Engineer: Which surface does this antibody Fv cover on its target, a YraN family protein from Vampirovibrio?

The target sequence: MSQAGNQTGHRGEQIAQLFLRQKGFRIEALNWRWGKNGEIDLVVFHPEVKLLAFVEVKTRKSLAQGSPQEAVDQKKIHQILSLAEAYLSTHPVSADVSIRFDVIAIYFPGGAQPANITHIESAFTSNDA

The starting Fv: VH: EVKLLESGPGLVAPSESLSITCTISGFSLEDYDISWIRQPPGKGLEWLGVITEKGKKSFNSLFKSRLSITRDNSKSQVFLEMDSLQTDDTAMYYCAKAIEGTIIDYWGQGTSVTVSS VL: EIVMTQSPKFMSTSIGDRVNITCKATQNVDFKLTWYQQKPGQSPQALIFLAFLRATGVPARFTGSGSGTDFTLTINNVKSEDLADYFCLQSHDKPPTFGSGTKLEIK

Predicted starting complex, target first:
């Protein structure tokens, strides 16, 4: 990845964390890895709603890219679902906790200043695999 | 609904100590940071310090030698103590729900403290 | 510590106008700047987090922009309920520091 693209990705992850914390989420894991299967950008928990969400963070520098939901392909969905299963096997949750897979998309026109953030709740489910 | 309510002495004599209680509701104190801020009459806001959800404390160096912040999760309360008050410590004192210790999310109602000689 | 300077200090405007309030930092604070509104007799309320992100319930006529050292709060289509003091807070360095404030009055 280019230096500029890597910088935007890091800023996007920082923005997503603060956005989710402002919405009442607690950050459970950052860039969580399991073996060589890739990583989950964010694992977050909302204690009042009893919701555990696995969150993919996407950054965009131009409007030519598609919607955030359309940008998560089947390969990525399979990867995230597999990582989520591994996470839950090592971090069990009580039966009243809901599981959700979200996307946060952040628009950086020209790559420097963020201009927009979109939180897509339930961007996909296990049925999409 | 997030609420924070400060309760303090109102009037304090110079050289005495100040104690303010912040009572919170609408969120679990053990999950969040609480910051203290003050606003002297007709002047700008001053950040005093923070106590994190894990109990770690950080203070503005201008006030550090005079400040203590503690919490009691079972009572949903946070306490500010300030020693050796002078007349320029007269201010409205706020507790606030904080993100990462420094970004202020929700402010309390504030409590007025007057230090008179 | 980082000094935050706001301008203007005082502004009188008419309903329906567009208002710009600026904060300038003495050092780079990236985008870690929050805007607050304090109506008369009330405690402050958050308007904009992270220079651009509206807090929950804040009308779309409030927008924030800028990064680094120069930040702007814009109020479009000013309403009578916008009578307040406005101030910024940088949270990049400790201690976090507040802007000097802007008093907005309606003609």
């Amino acid at each position: 990845m280019s230096q500029a693209g890597n910088q935007t990705g890091h800023r996007g992850e920082q923005i997503a964390q603060l956005f989710l914390r402002q919405k009442g989420f607690r950050i459970e894991a950052l860039n969580w890895r399991w073996g060589k299967n890739g990583e989950i950008d964010l694992v977050v928990f909302h204690p009042e709603v009893k919701l555990l969400a696995f969150v993919e963070v996407k950054t965009r520098k131009s409007l030519a890219q598609g919607s955030p939901q359309e940008a998560v392909d089947q390969k990525k969905i399979h990867q995230i679902l597999s990582l989520a299963e591994a996470y839950l096997s090592t971090h069990p949750v009580s039966a009243d906790v809901s599981i959700r897979f979200d996307v946060i998309a952040i628009y950086f026109p020209g790559g420097a200043q963020p201009a927009n953030i979109t939180h897509i709740e339930s961007a996909f489910t296990s049925n999409d695999a | 609904e997030v609420k924070l309510l400060e309760s303090g002495p109102g009037l304090v004599a110079p050289s005495e100590s100040l104690s303010i209680t912040c009572t919170i509701s609408g969120f679990s104190l053990e999950d969040y940071d609480i910051s203290w801020i003050r606003q002297p009459p007709g002047k700008g806001l001053e950040w005093l310090g923070v106590i994190t959800e894990k109990g770690k404390k950080s203070f503005n160096s201008l006030f550090k030698s005079r400040l203590s912040i503690t919490r009691d999760n079972s009572k949903s309360q946070v306490f500010l103590e300030m020693d050796s008050l002078q007349t320029d410590d007269t201010a409205m004192y706020y507790c606030a729900k904080a993100i990462e210790g420094t970004i202020i999310d929700y402010w309390g109602q504030g409590t007025s403290v007057t230090v008179s000689s | 510590e980082i000094v935050m300077t706001q301008s203007p200090k005082f502004m009188s405007t008419s309903i329906g106008d567009r208002v710009n309030i600026t904060c300038k930092a003495t050092q780079n604070v990236d985008f870690k700047l929050t805007w607050y509104q304090q109506k008369p007799g009330q405690s402050p309320q958050a308007l904009i987090f992270l220079a651009f992100l509206r807090a929950t319930g804040v009308p779309a006529r409030f927008t924030g922009s800028g990064s680094g050292t120069d930040f702007t709060l814009t109020i479009n289509n000013v309403k009578s309920e916008d009578l307040a003091d406005y101030f910024c807070l940088q949270s990049h360095d400790k201690p976090p520091t507040f802007g000097s404030g802007t008093k907005l009055e309606i003609k």

Analyst: It covers a helix running from about R11 to Q22, plus a nearby loop and strand. Every structure and outcome here is predicted, not measured. Numbering is sequential along each chain, with H: for heavy, L: for light and no prefix for the target. The light chain meets I15, L18 and F19, while L:D30 and H:D31 form salt bridges with R11 and R26.

Engineer: Does L:F31R strengthen binding?

Analyst: No, predicted binding gets far weaker. In CDR-L1, L:F31 rests against R11 and I15, whereas the mutant finds no reliable placement. A positive charge probably suits neither neighbour.

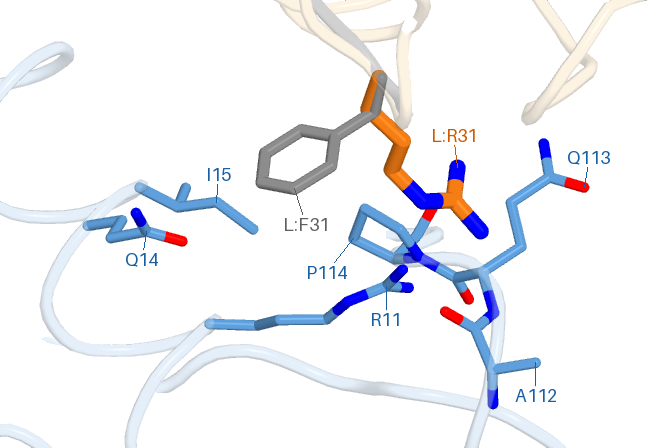
L:F31R overlaid on the earlier pose near R11 and I15, with the old side chain gray, the new one orange and target residues blue. Dashes in these pictures mark polar contacts in a single prediction; a bond that most other predictions lack is treated as absent in the text.

Engineer: How would you label H:D31E/L:F31I/L:L33V?

Analyst: Beneficial by prediction, so it becomes the template, our best design so far. L:I31 keeps R11 and I15 and adds F108, while L:R54 and L:T56 gain backbone hydrogen bonds with Q22. H:E31 loses the R26 bridge, and L:V33 has no lasting target contact. Isoleucine may fit this greasy patch better, but its effect isn't isolated.

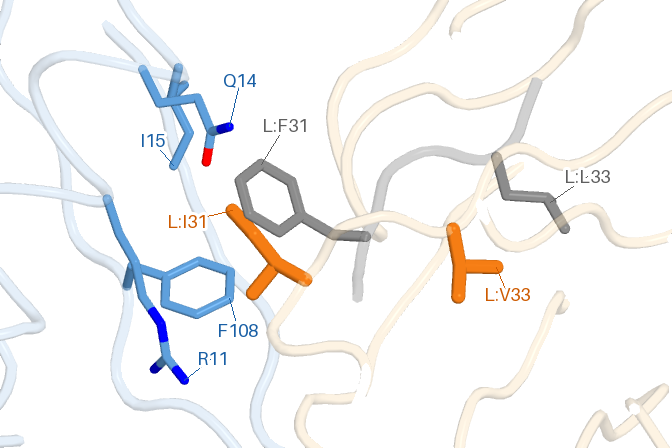
L:F31I and L:L33V, with R11, I15 and F108.

Engineer: Should I expect H:I99S/L:L53F/L:A55Q to boost binding?

Analyst: No, expect a steep decline, with no dependable pose. In the template, L:L53 in CDR-L2 sits against L18 and F19, where a ring may fit poorly. H:I99 in CDR-H3 only grazes L18, as L:A55 does Q22.

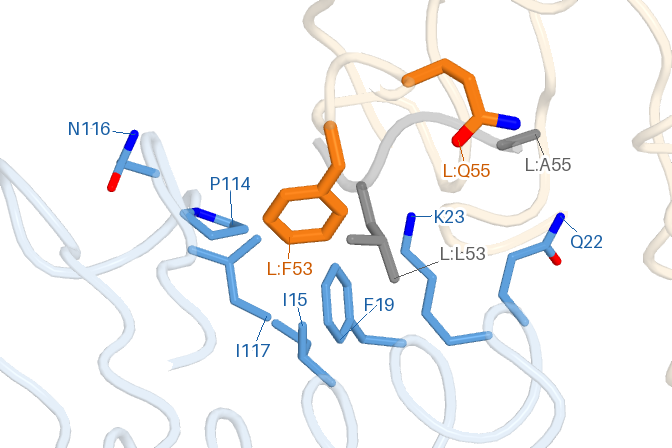
L:L53F and L:A55Q, with F19, Q22 and I117.

Engineer: Following H:I99V/L:D30T/L:L50I, how does the Fv compare with the template?

Analyst: It is predicted to bind far worse, and its placement is uncertain. Threonine cannot keep the salt bridge from L:D30 to R11. L:L50 lies across Q14, I15 and L18, where isoleucine's earlier branch could disturb the fit.

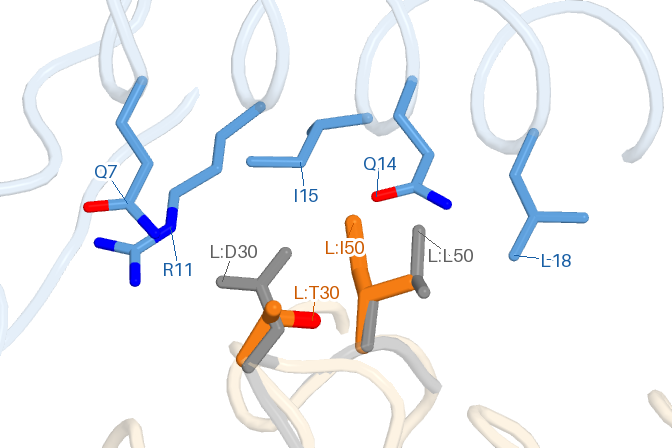
L:L50I and L:D30T overlaid on the earlier pose, with R11, I15 and L18.

Engineer: Verdict on H:I99F/L:L53G/L:R54Y?

Analyst: Strongly detrimental in the prediction, with no convincing complex. Glycine removes the side chain covering L18 and F19, a plausible cause. However, H:I99 also grows a ring, and L:R54, whose backbone bonds to Q22, changes too.

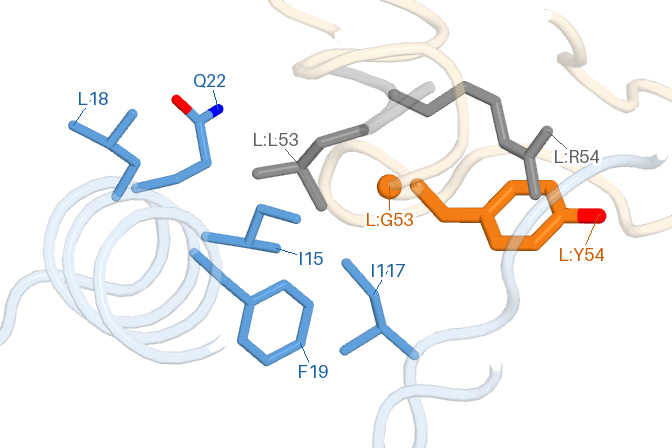
L:L53G and L:R54Y, with L18, F19 and Q22.

Engineer: Weaker or stronger with L:D30Y/L:K32L/L:F52I?

Analyst: Weaker, as modelled, and the pose shifts. L:Y30 touches R11 and F108 but forms no salt bridge. L:I52 keeps A115 and N116 while losing I15 and F108. L:L32 picks up I15, apparently without making up for the lost charge and ring.

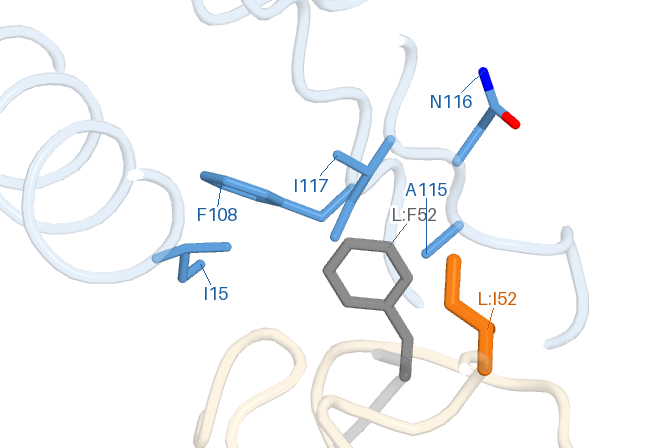
L:F52I, with I15, F108 and A115.

Engineer: Does H:I99V/L:R54S/L:T56A strengthen binding?

Analyst: No, predicted binding gets weaker. Both backbone bonds to Q22 survive, as they need no particular side chain. H:V99 meets R21 instead of brushing L18, and L:L50 loses Q14. These small changes don't clearly explain the decline.

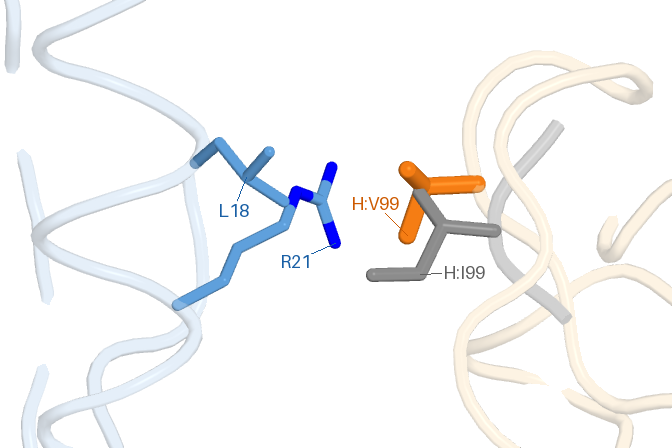
H:I99V, with L18 and R21.

Engineer: Which label fits L:F49S/L:L53P/L:T56Q?

Analyst: Detrimental, by prediction. Framework residue L:F49 lies against L18 and Q22, but serine keeps only a hydrogen bond to Q22. L:P53 leaves L18 and F19 for I117, and the backbone bonds to Q22 vanish. H:E31 gains a bridge to R26, which seemingly cannot offset the lost hydrophobic cover.

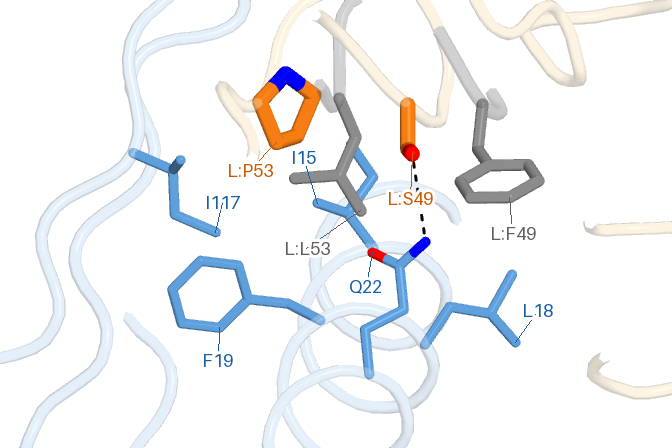
L:L53P and L:F49S, with L18, F19, Q22 and I117.

Engineer: Should I expect a boost from L:I31Y/L:L53Y/L:R54N?

Analyst: No, expect a large decline, with no settled pose. Bulky, hydroxyl-bearing rings replace the aliphatic side chains on I15 and F108 and on L18 and F19. Crowding is plausible, though L:R54N could contribute too.

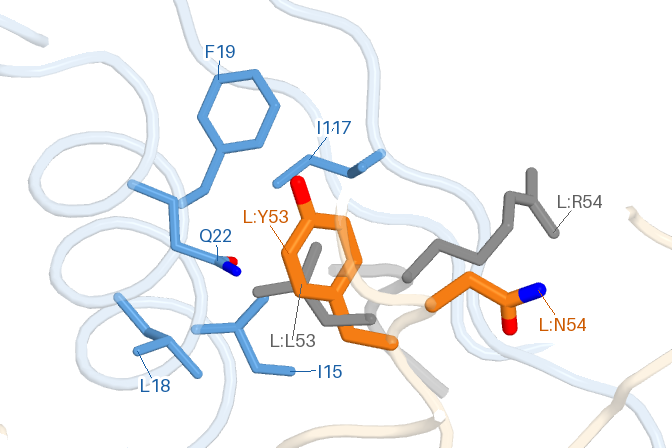
L:L53Y and L:R54N, with L18, F19 and Q22.

Engineer: How does H:T102P compare with the template?

Analyst: It is predicted to bind better and becomes the new template. Neither threonine nor proline holds a target contact here. Yet H:I99 and H:I103 now press on L18, and H:E100 forms a salt bridge with R21, although L:G66 loses a backbone bond to G111. Proline may hold CDR-H3 in a shape that presents its neighbours well.

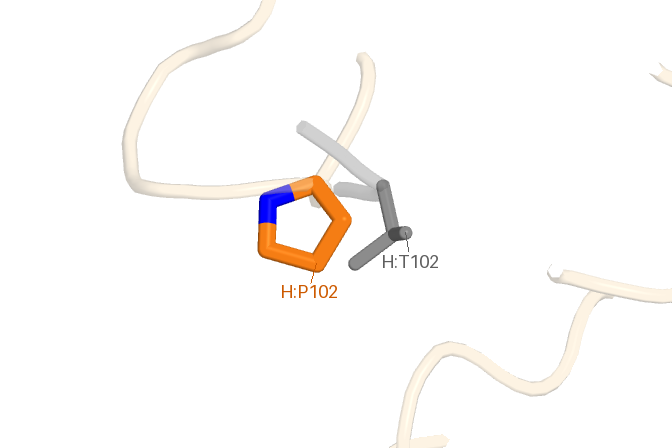
H:T102P, with no target residue near enough to draw.

Engineer: Your verdict on H:E53D/H:I99L/H:I103V?

Analyst: Predicted to be detrimental. H:L99 keeps L18 and R21 and adds Q22, H:V103 only skims L18, and H:D53 stays off the target. Hydrogen bonds from L:T56 to Q22 and from L:S65 to A112 disappear. A slight reseating of the Fv may be responsible, but no single replacement can be blamed.

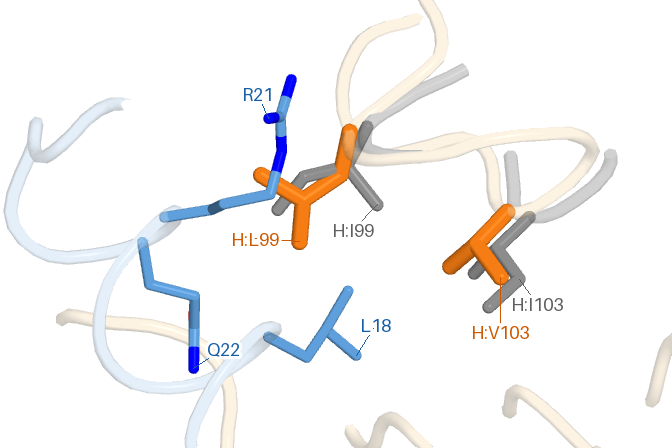
H:I99L and H:I103V, with L18, R21 and Q22.

Engineer: Is L:D30T/L:I31K/L:R54L weaker or stronger?

Analyst: Much weaker in the prediction, without a trustworthy pose. The acid paired with R11 goes, and lysine puts a positive charge beside R11 and I15. That echoes L:F31R and suggests repulsion, though the replacements aren't separated.

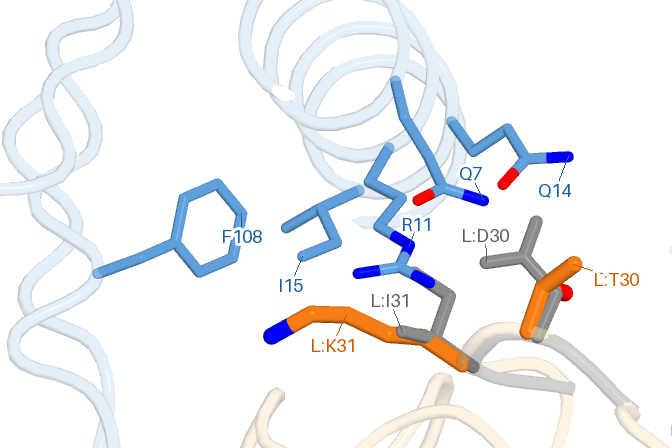
L:I31K and L:D30T overlaid on the earlier pose, with R11, I15 and F108.

Engineer: Does H:E100D/L:F49S/L:L53F strengthen binding?

Analyst: No, computed binding falls sharply, and no clear pose emerges. The shorter aspartate may not reach R21. Replacing L:F49 and L:L53 together also alters much of the cover over L18.

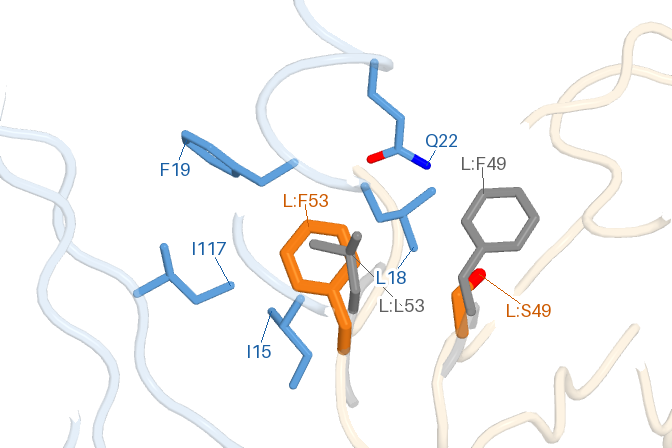
L:L53F and L:F49S, with L18, F19 and Q22.

Engineer: Beneficial, detrimental or neutral: L:K94E?

Analyst: Neutral in the prediction, so the template stays. H:I99 picks up Q22, but this CDR-L3 position has no lasting target contact with either charge, probably why the reversal matters little.

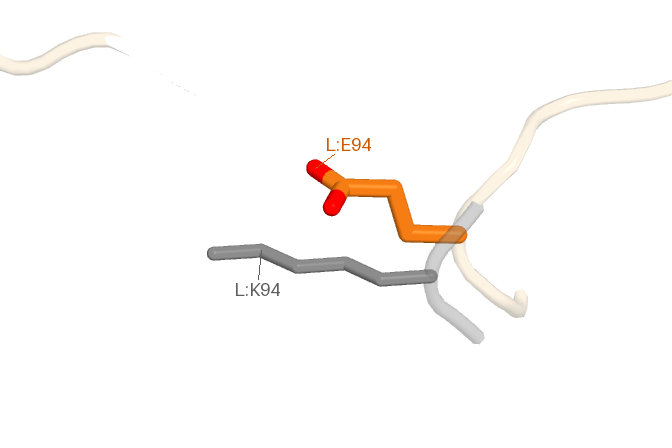
L:K94E, with no target residue within drawing range.

Engineer: Should I expect H:I99R to boost binding?

Analyst: No, expect a severe decline, with no credible placement. Isoleucine nestles against L18 and R21. Arginine is longer and positive, so it probably fits poorly and repels R21.

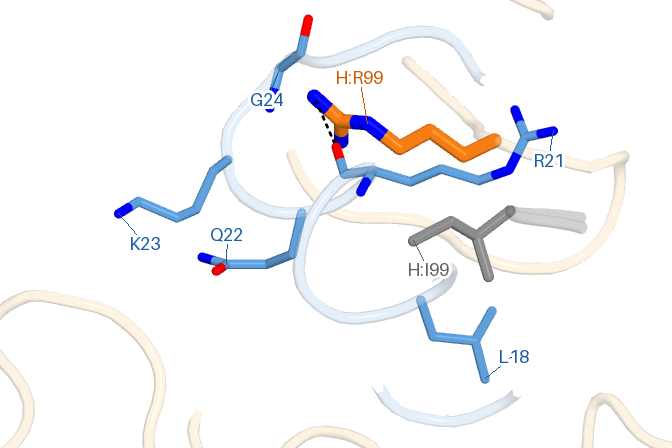
H:I99R, with L18, R21 and Q22.

Engineer: Following H:I103V/L:F52Y/L:D93S, how does the Fv compare?

Analyst: It is predicted to bind better and becomes the template. L:Y52 keeps the ring's contacts with I15, F108 and A115. H:V103 loosens on L18, L:S93 stays off the target, and H:I99 gains Q22. The contacts don't clearly explain the gain, and H:I103V also appears in a losing mutant.

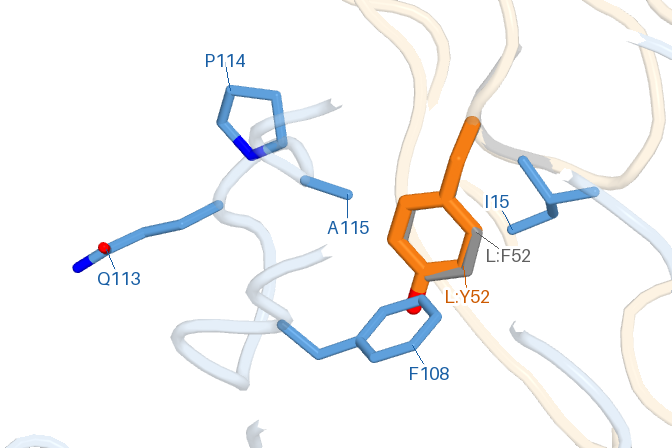
L:F52Y, with I15, F108 and A115.

Engineer: Which design is best overall?

Analyst: That last mutant, carrying H:D31E/H:T102P/H:I103V/L:F31I/L:L33V/L:F52Y/L:D93S. It is predicted to bind far better than the start, with a confidently modelled interface.

Its sequence: VH: EVKLLESGPGLVAPSESLSITCTISGFSLEEYDISWIRQPPGKGLEWLGVITEKGKKSFNSLFKSRLSITRDNSKSQVFLEMDSLQTDDTAMYYCAKAIEGPVIDYWGQGTSVTVSS VL: EIVMTQSPKFMSTSIGDRVNITCKATQNVDIKVTWYQQKPGQSPQALIFLAYLRATGVPARFTGSGSGTDFTLTINNVKSEDLADYFCLQSHSKPPTFGSGTKLEIK

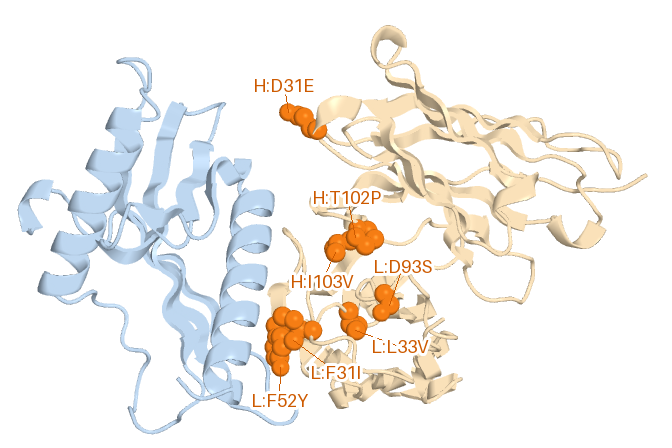
The final complex, with the target pale blue, the binder pale orange and side chains that differ from the start as orange spheres.

Engineer: So what does this target want from a binder?

Analyst: The predictions favor hydrophobic cover over I15, L18 and F19, from aliphatic L:I31, L:L50, L:L53 and H:I99 and aromatic L:F49 and L:Y52. Around that, they favor acidic L:D30 facing R11, backbone bonds from L:R54 and L:T56 to Q22, and proline at H:102, which probably shapes CDR-H3.

They most clearly disfavor arginine at L:31 or H:99, beside the target's own arginines. Every mutant replacing L:D30, L:F49 or L:L53 also ranks lower, so those are best kept, although that evidence comes only from combined replacements.